Designing a minibinder against a hydrogenase maturation protease

The target is a hydrogenase maturation protease from an Anaerolineales bacterium.

Target sequence: MNKDRKLVIACGNSLRQDDGAGLLLAAGLAGYWQARGLLADHVQTQQLVPELALAIAKPAVAEVWFVDCRVARAEDDRGLALQPVLTGTPSPALGHQLAPATLLWYARELFDKRSPAEQPVGWQLTIPGFAFGHGETLSPTCQAILDDALRQFQIGCGPFALTGWEERHRA

Starting binder sequence: SSEEFEELVEAYLKMKELYKKFGKDNPQTQEAYKEFKEFKKEWLEEYEDEGDDDDDEYRRLRRRRRR

This is the structural model for those sequences.
Amino acid sequence: MNKDRKLVIACGNSLRQDDGAGLLLAAGLAGYWQARGLLADHVQTQQLVPELALAIAKPAVAEVWFVDCRVARAEDDRGLALQPVLTGTPSPALGHQLAPATLLWYARELFDKRSPAEQPVGWQLTIPGFAFGHGETLSPTCQAILDDALRQFQIGCGPFALTGWEERHRA
Amino acid sequence: SSEEFEELVEAYLKMKELYKKFGKDNPQTQEAYKEFKEFKKEWLEEYEDEGDDDDDEYRRLRRRRRR
Repeated sequence: MNKDRKLVIACGNSLRQDDGAGLLLAAGLAGYWQARGLLADHVQTQQLVPELALAIAKPAVAEVWFVDCRVARAEDDRGLALQPVLTGTPSPALGHQLAPATLLWYARELFDKRSPAEQPVGWQLTIPGFAFGHGETLSPTCQAILDDALRQFQIGCGPFALTGWEERHRA
Repeated sequence: SSEEFEELVEAYLKMKELYKKFGKDNPQTQEAYKEFKEFKKEWLEEYEDEGDDDDDEYRRLRRRRRR
């Protein structure tokens, strides 16, 4: 079967300053793949919801990319971070936000008819945020990080290279 | 709804536990499987009826993301 689509799920609130940065980063990432002739769809949401498991479980979806803003731990926490999303038995949820790992678990266990080897791989890409007040304007630091990432996409630097993931995982 | 989805997940986990413990052919496992399928059917039907146009659902999701 054709199993070649990338599904980009962007999380953020464009009315809360840097909390909207993931939405812009995700559009750039989807554009990066589309410019190279790859099938990339993207969906925007303010938070993950169980219904997205249906989109993930579609047979054509080979990869799921969760793109979000994270709260920067310090002023020097300025790098984009990329991590695989590993699924497992969901942790008890006390009515809190749905995590990417849990959403993948829902997709795989409840809806996906493919064998485990054919199910999509998950990735999480995060951009650090520094301001979360009301407003649509990114902080200068977050804006600079985003602008550099979008420029790197435009000149052909993909997410693995941009985050240095291959350098950290070179066998 | 979120409550209905939680019930679906609980029914799935119950069915999986019984399958692991007693096997596929055990009557309790078979009953749990039927219950899971019914919850799944009901949740999918409800999703299809409301998935396009629910502004209240969208507003709830926005509030849950607050820092």

All structures and binding outcomes here are predictions from modeled complexes, and none has been measured.

The first candidate changes the binder's F to L at position 5 and L to A at position 13, and it ends up with far worse predicted binding. In the parent sequence, the best design so far, F5 in the first helix rests against target P50, Y106, L110 and F111, while L13 meets target W105. The variant cannot be placed reliably. Both substitutions remove hydrophobic bulk, so either could be responsible, and neither is kept.

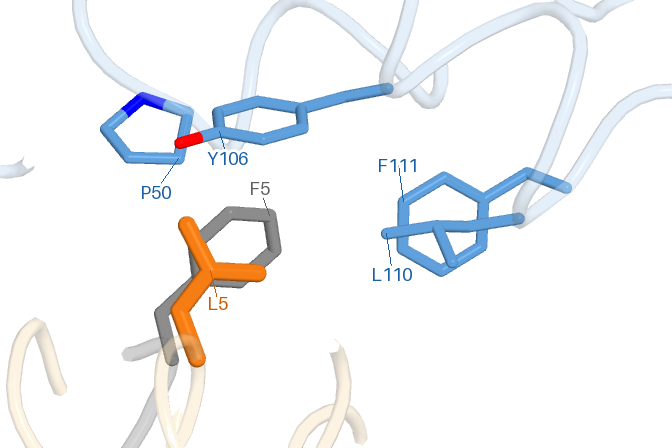
F to L at position 5, with the old side chain in gray, the new one in orange, and target P50, Y106, L110 and F111 in blue. These views use one predicted model apiece and draw its polar contacts as dashes; the text goes by what most predictions agree on, which may be fewer bonds.

The candidate with W to F at position 43 and Y to F at position 47 is dropped, as it is predicted to bind far worse. In the binder's second helix, W43 spans target P50, E51, L54 and F111, whereas F43 reaches only L54 and F111. F47 still meets target E51 and L54. The smaller ring at 43 is the likelier cause, though the pairing prevents a firm assignment.

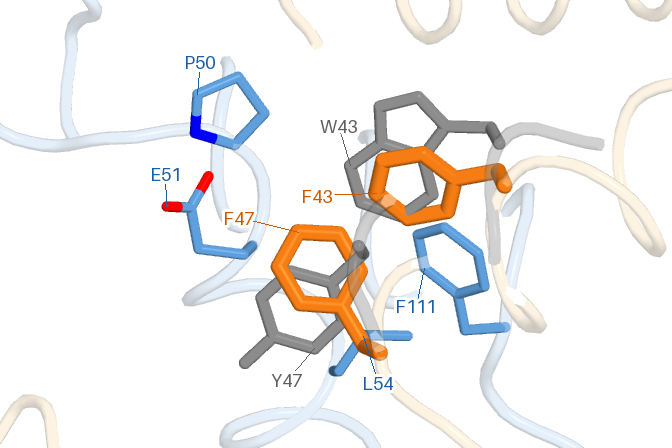
W to F at position 43 and Y to F at position 47, with target P50, E51, L54 and F111.

Relative to the parent sequence, W to Y at position 43 with L to N at position 61 makes a poorer predicted binder. Y43 retains only target F111, and the binder shifts so that its L8 gains contact with F111 while its K40 loses it. Neither residue at 61, in the third helix, holds a stable contact, which again suggests that tryptophan's broad ring matters.

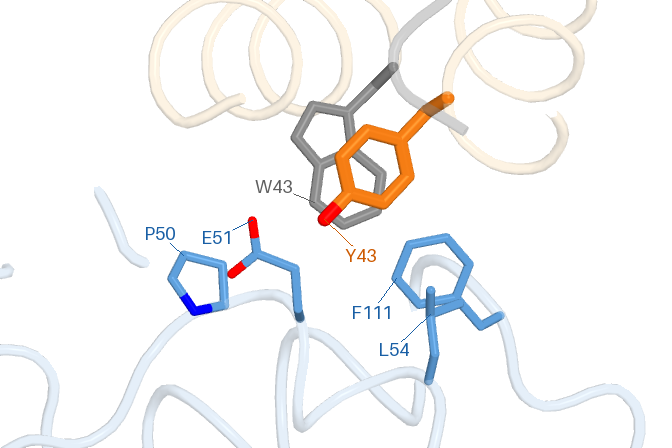
W to Y at position 43, with target P50, E51, L54 and F111.

For V to L at position 9 with R to M at position 67, the model expects binding to fall. V9 touches target Y106, and the longer leucine also reaches W105, but the binder moves and its L13 loses W105. Position 67, at the chain's end, has no lasting contact either way. A contact gained locally need not improve the whole interface.

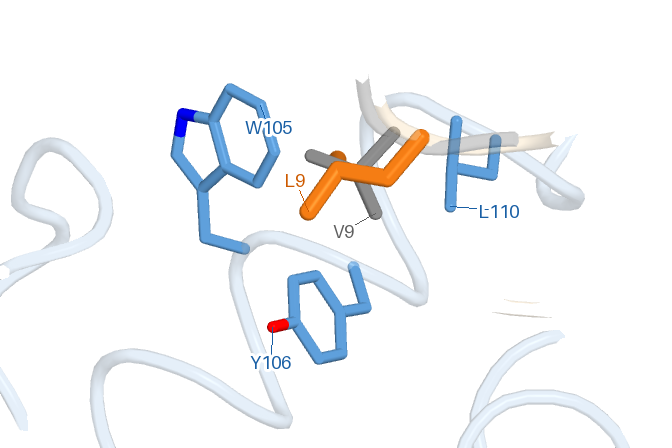
V to L at position 9, with target W105, Y106 and L110.

With K to F at position 40 and R to M at position 67, the binder ends up binding far worse in the model. K40 donates a hydrogen bond to the backbone of target L110 and lies against F111. A phenylalanine side chain cannot make that bond, which may help explain why no dependable binding arrangement emerges.

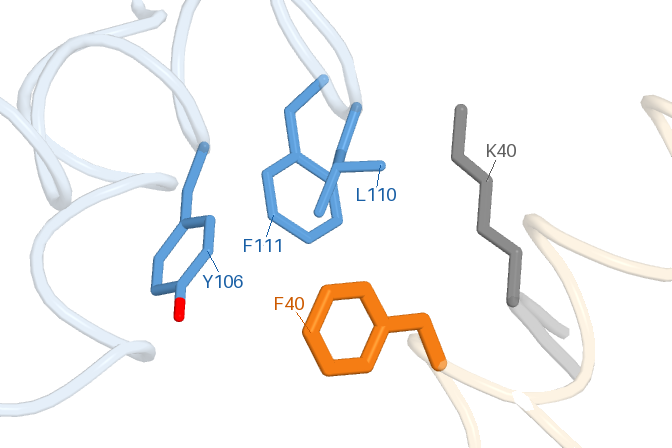
K to F at position 40, overlaid on the parent's pose, with target Y106, L110 and F111.

The candidate combining K to L at position 40, Y to R at position 47 and R to V at position 66 is discarded, with far weaker predicted binding. Its placement is uncertain. It gives up the hydrogen-bonding amine of K40, the ring that meets target E51 and L54, and the arginine touching target N13. These losses cannot be weighed separately.

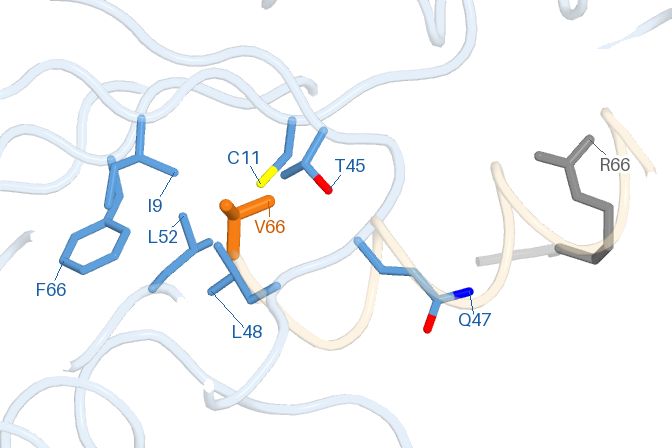
R to V at position 66, overlaid on the parent's pose, with target residues including T45, Q47, L48 and L52.

Compared with the parent sequence, V to A at position 9 with F to Y at position 36 gives a much poorer predicted binder. A9 still touches target Y106, but Y36 only grazes L110, the target residue on which F36 rested. The binder shifts, and its E57 meets target K58. Lost bulk at 9 or a polar hydroxyl beside a leucine could each be costly.

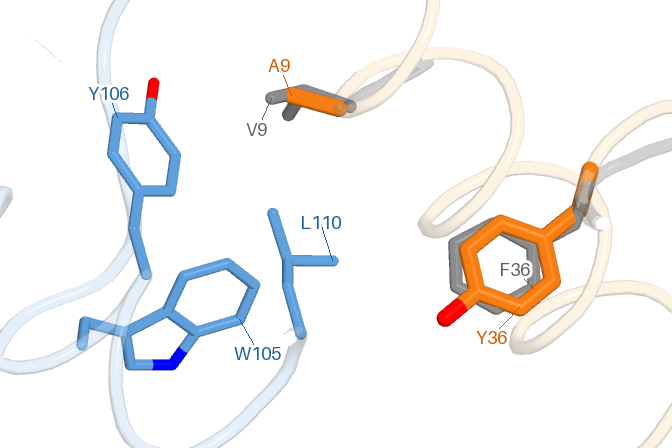
V to A at position 9 and F to Y at position 36, with target W105, Y106 and L110.

For Y to R at position 12 with R to Q at position 66, binding is expected to decline. Y12 lies against target W105, E109 and L110 and hydrogen bonds to E109. In a shifted pose, R12 forms a salt bridge with E109 and bonds to its backbone, but leaves W105. Q66 loses target N13. The new charge pair apparently does not repay the lost packing.

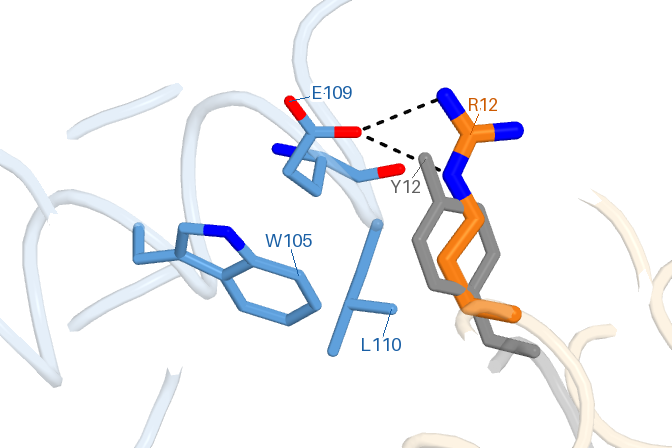
Y to R at position 12, with target W105, E109 and L110.

As for W to Y at position 43 with L to I at position 61, predicted binding ends up worse. The binder moves, and I61 finds target L52, but Y43 covers only target L54 and F111. Here, too, a smaller ring surrenders target P50 and E51, a plausible common cause of the setbacks at this position.

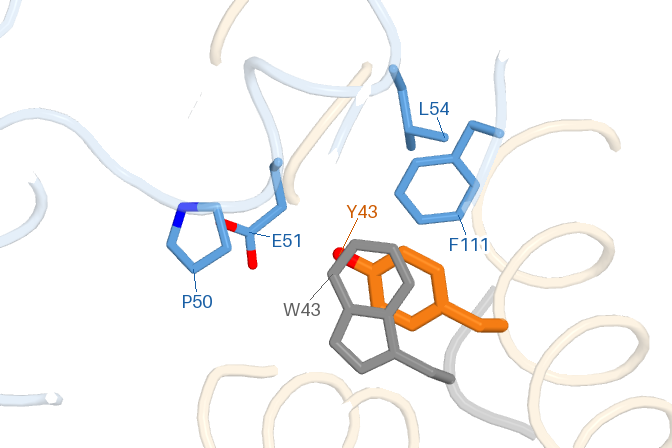
W to Y at position 43, with target P50, E51, L54 and F111.

The candidate with V to M at position 9, Y to F at position 47 and R to Y at position 65 is set aside, being predicted to bind worse. M9 adds target W105 and L110 to Y106, while Y65 trades target Q46 for V49 and a hydrogen bond to E51. However, as the binder shifts, its F5, L13 and F47 lose target F111, W105 and L54, respectively. Those losses may outweigh the gains.

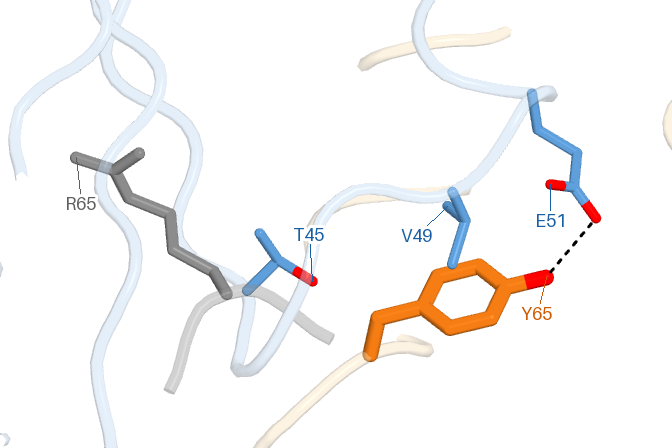
R to Y at position 65, with the old binder overlaid on the new pose beside target T45, V49 and E51.

Against the parent sequence, F to Y at position 5 with Y to R at position 12 makes a far poorer predicted binder. No trustworthy pose is found. Arginine removes the ring that meets target W105, and a hydroxyl at 5 may fit badly among the largely nonpolar target residues surrounding F5.

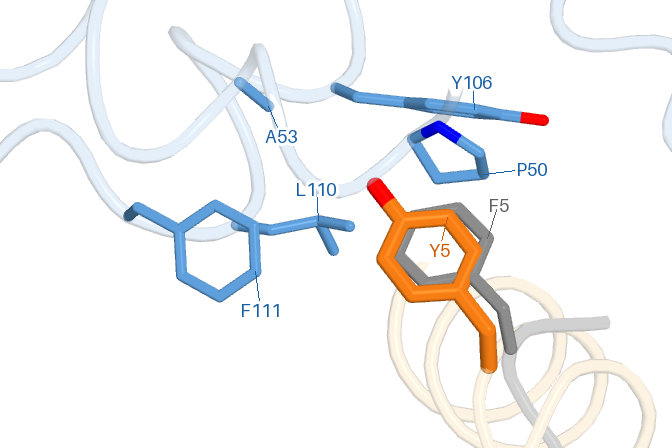
F to Y at position 5, with target P50, A53, Y106, L110 and F111.

For Y to F at position 12 with W to F at position 43, the model expects binding to fall sharply. The complex is too uncertain to assign new contacts. F12 lacks the hydroxyl available to bond with target E109, and F43 shrinks the ring spanning target P50 to F111, so even conservative aromatic exchanges may remove something important.

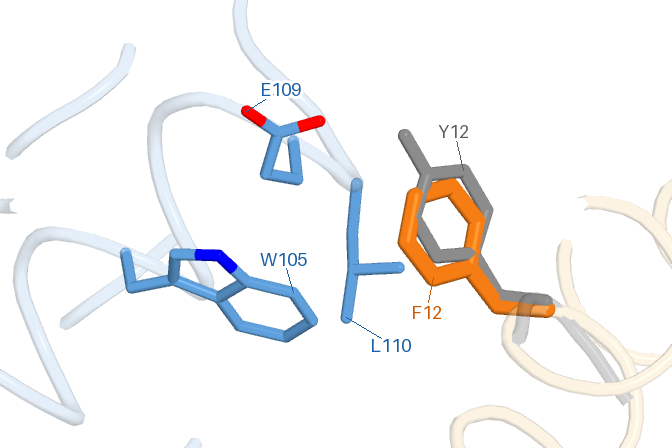
Y to F at position 12, with target W105, E109 and L110.

With F to R at position 5, L to E at position 61 and R to S at position 64, predicted binding ends up far worse. The model cannot settle on a placement. L61 and R64 make little contact in the parent sequence, so suspicion falls on putting a charge into the hydrophobic site of F5. The starting design remains the parent sequence.

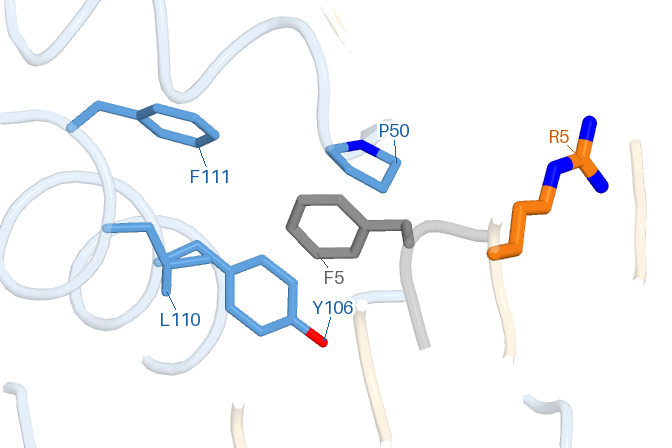
F to R at position 5, overlaid on the parent's pose, with target P50, Y106, L110 and F111.

The candidate with Y to F at position 47, L to I at position 61 and R to Y at position 65 is a keeper, predicted to bind better. The binder repositions, F47 retains target E51 but loses L54, and position 65 lets go of target Q46. Neither I61 nor Y65 has a persistent partner, so the contacts do not explain the gain. All three substitutions enter the parent sequence.

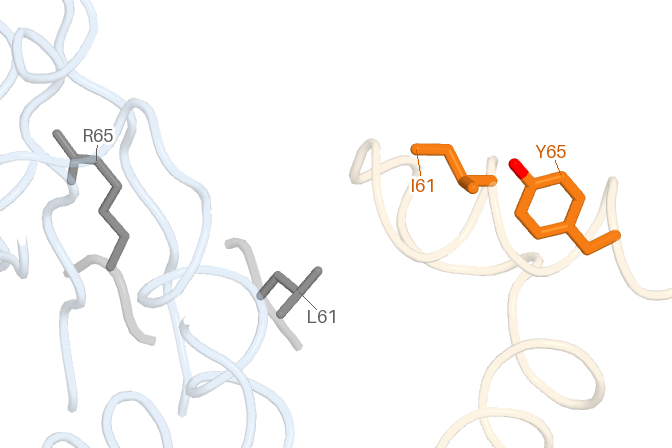
R to Y at position 65 and L to I at position 61, with the old binder overlaid on the new pose and no target residue near enough to draw.

Relative to this new parent sequence, E to Q at position 57 with R to N at position 59 makes a better predicted binder. E57 only brushes target K58, whereas Q57 hydrogen bonds to it and lies against both K58 and L54. Position 59 stays without a stable partner, but the binder's Y58 now meets target R5, L7 and V61. The pair may help seat the third helix, and both are carried forward.

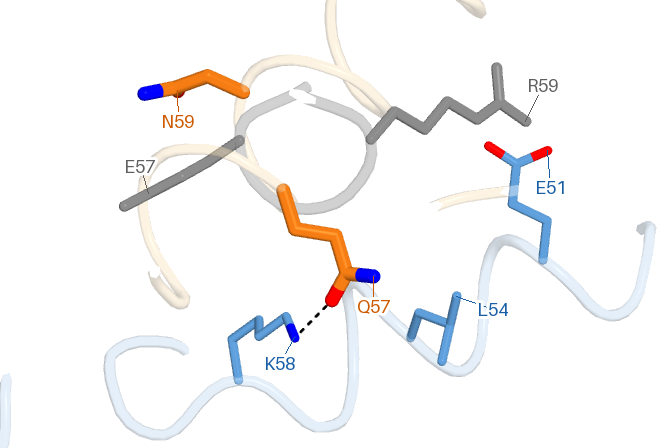
E to Q at position 57 and R to N at position 59, with target E51, L54 and K58.

For V to L at position 9 with R to Q at position 67, the model expects binding to rise. In the current parent sequence, V9 only skims target P92, Y106 and L110. L9 settles against target L94, W105 and Y106, although the binder's L13 again loses W105. Q67 firms up a marginal contact with target Q44, and both substitutions are kept. The same leucine fared worse alongside M67 in the starting design, so the difference may lie in its partner substitution or in the altered parent sequence.

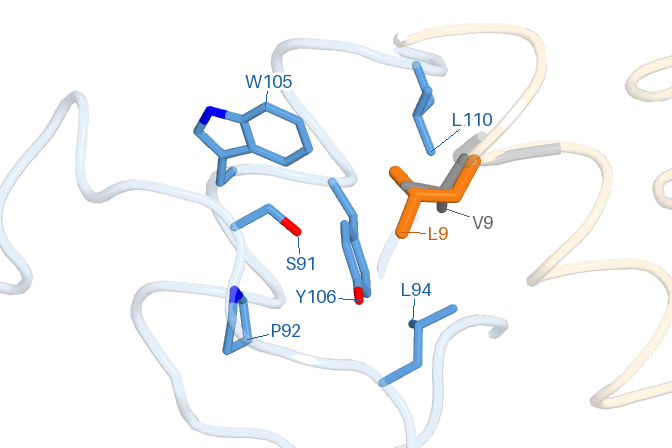
V to L at position 9, with target S91, P92, L94, W105, Y106 and L110.

This candidate is the best overall, with a confidently modeled interface and far better predicted binding than the start.

Final binder sequence: SSEEFEELLEAYLKMKELYKKFGKDNPQTQEAYKEFKEFKKEWLEEFEDEGDDDDDQYNRIRRRYRQ

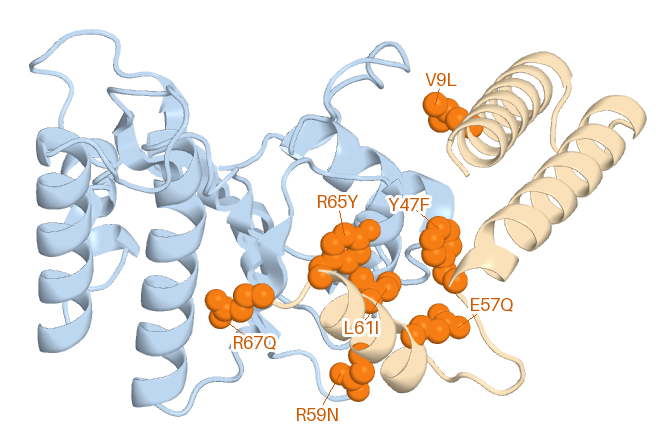
The final complex, with the target in pale blue, the binder in pale orange and side chains that differ from the start as orange spheres.

The predictions favor a binder that covers the target's hydrophobic surface at P50, L54, W105, Y106, L110 and F111. On the binder, this means phenylalanines at 5 and 36, a broad tryptophan at 43, and nonpolar support from L44 and F47. Y12 and K40 combine packing with hydrogen bonds, to target E109 and the L110 backbone respectively. Leucine suits position 9 in the final context.

They also favor a third helix that mixes packing with polar contacts. In the final model, binder I61 lies against target E51, L54 and A55, while binder Y58 and Y65 pack widely and hydrogen bond to target D41 and E51, respectively. Binder Q57 bonds to target K58, and the terminal Q67 meets target Q44. Binder D54, R62 and R64 form salt bridges with target K58, D41 and E51, in that order.

The predictions discourage smaller rings at 43, replacing F5, Y12 or K40, and pairing alanine at 9 with tyrosine at 36. Because every candidate carries several substitutions, these preferences are inferences, firmest where different replacements at one position point the same way.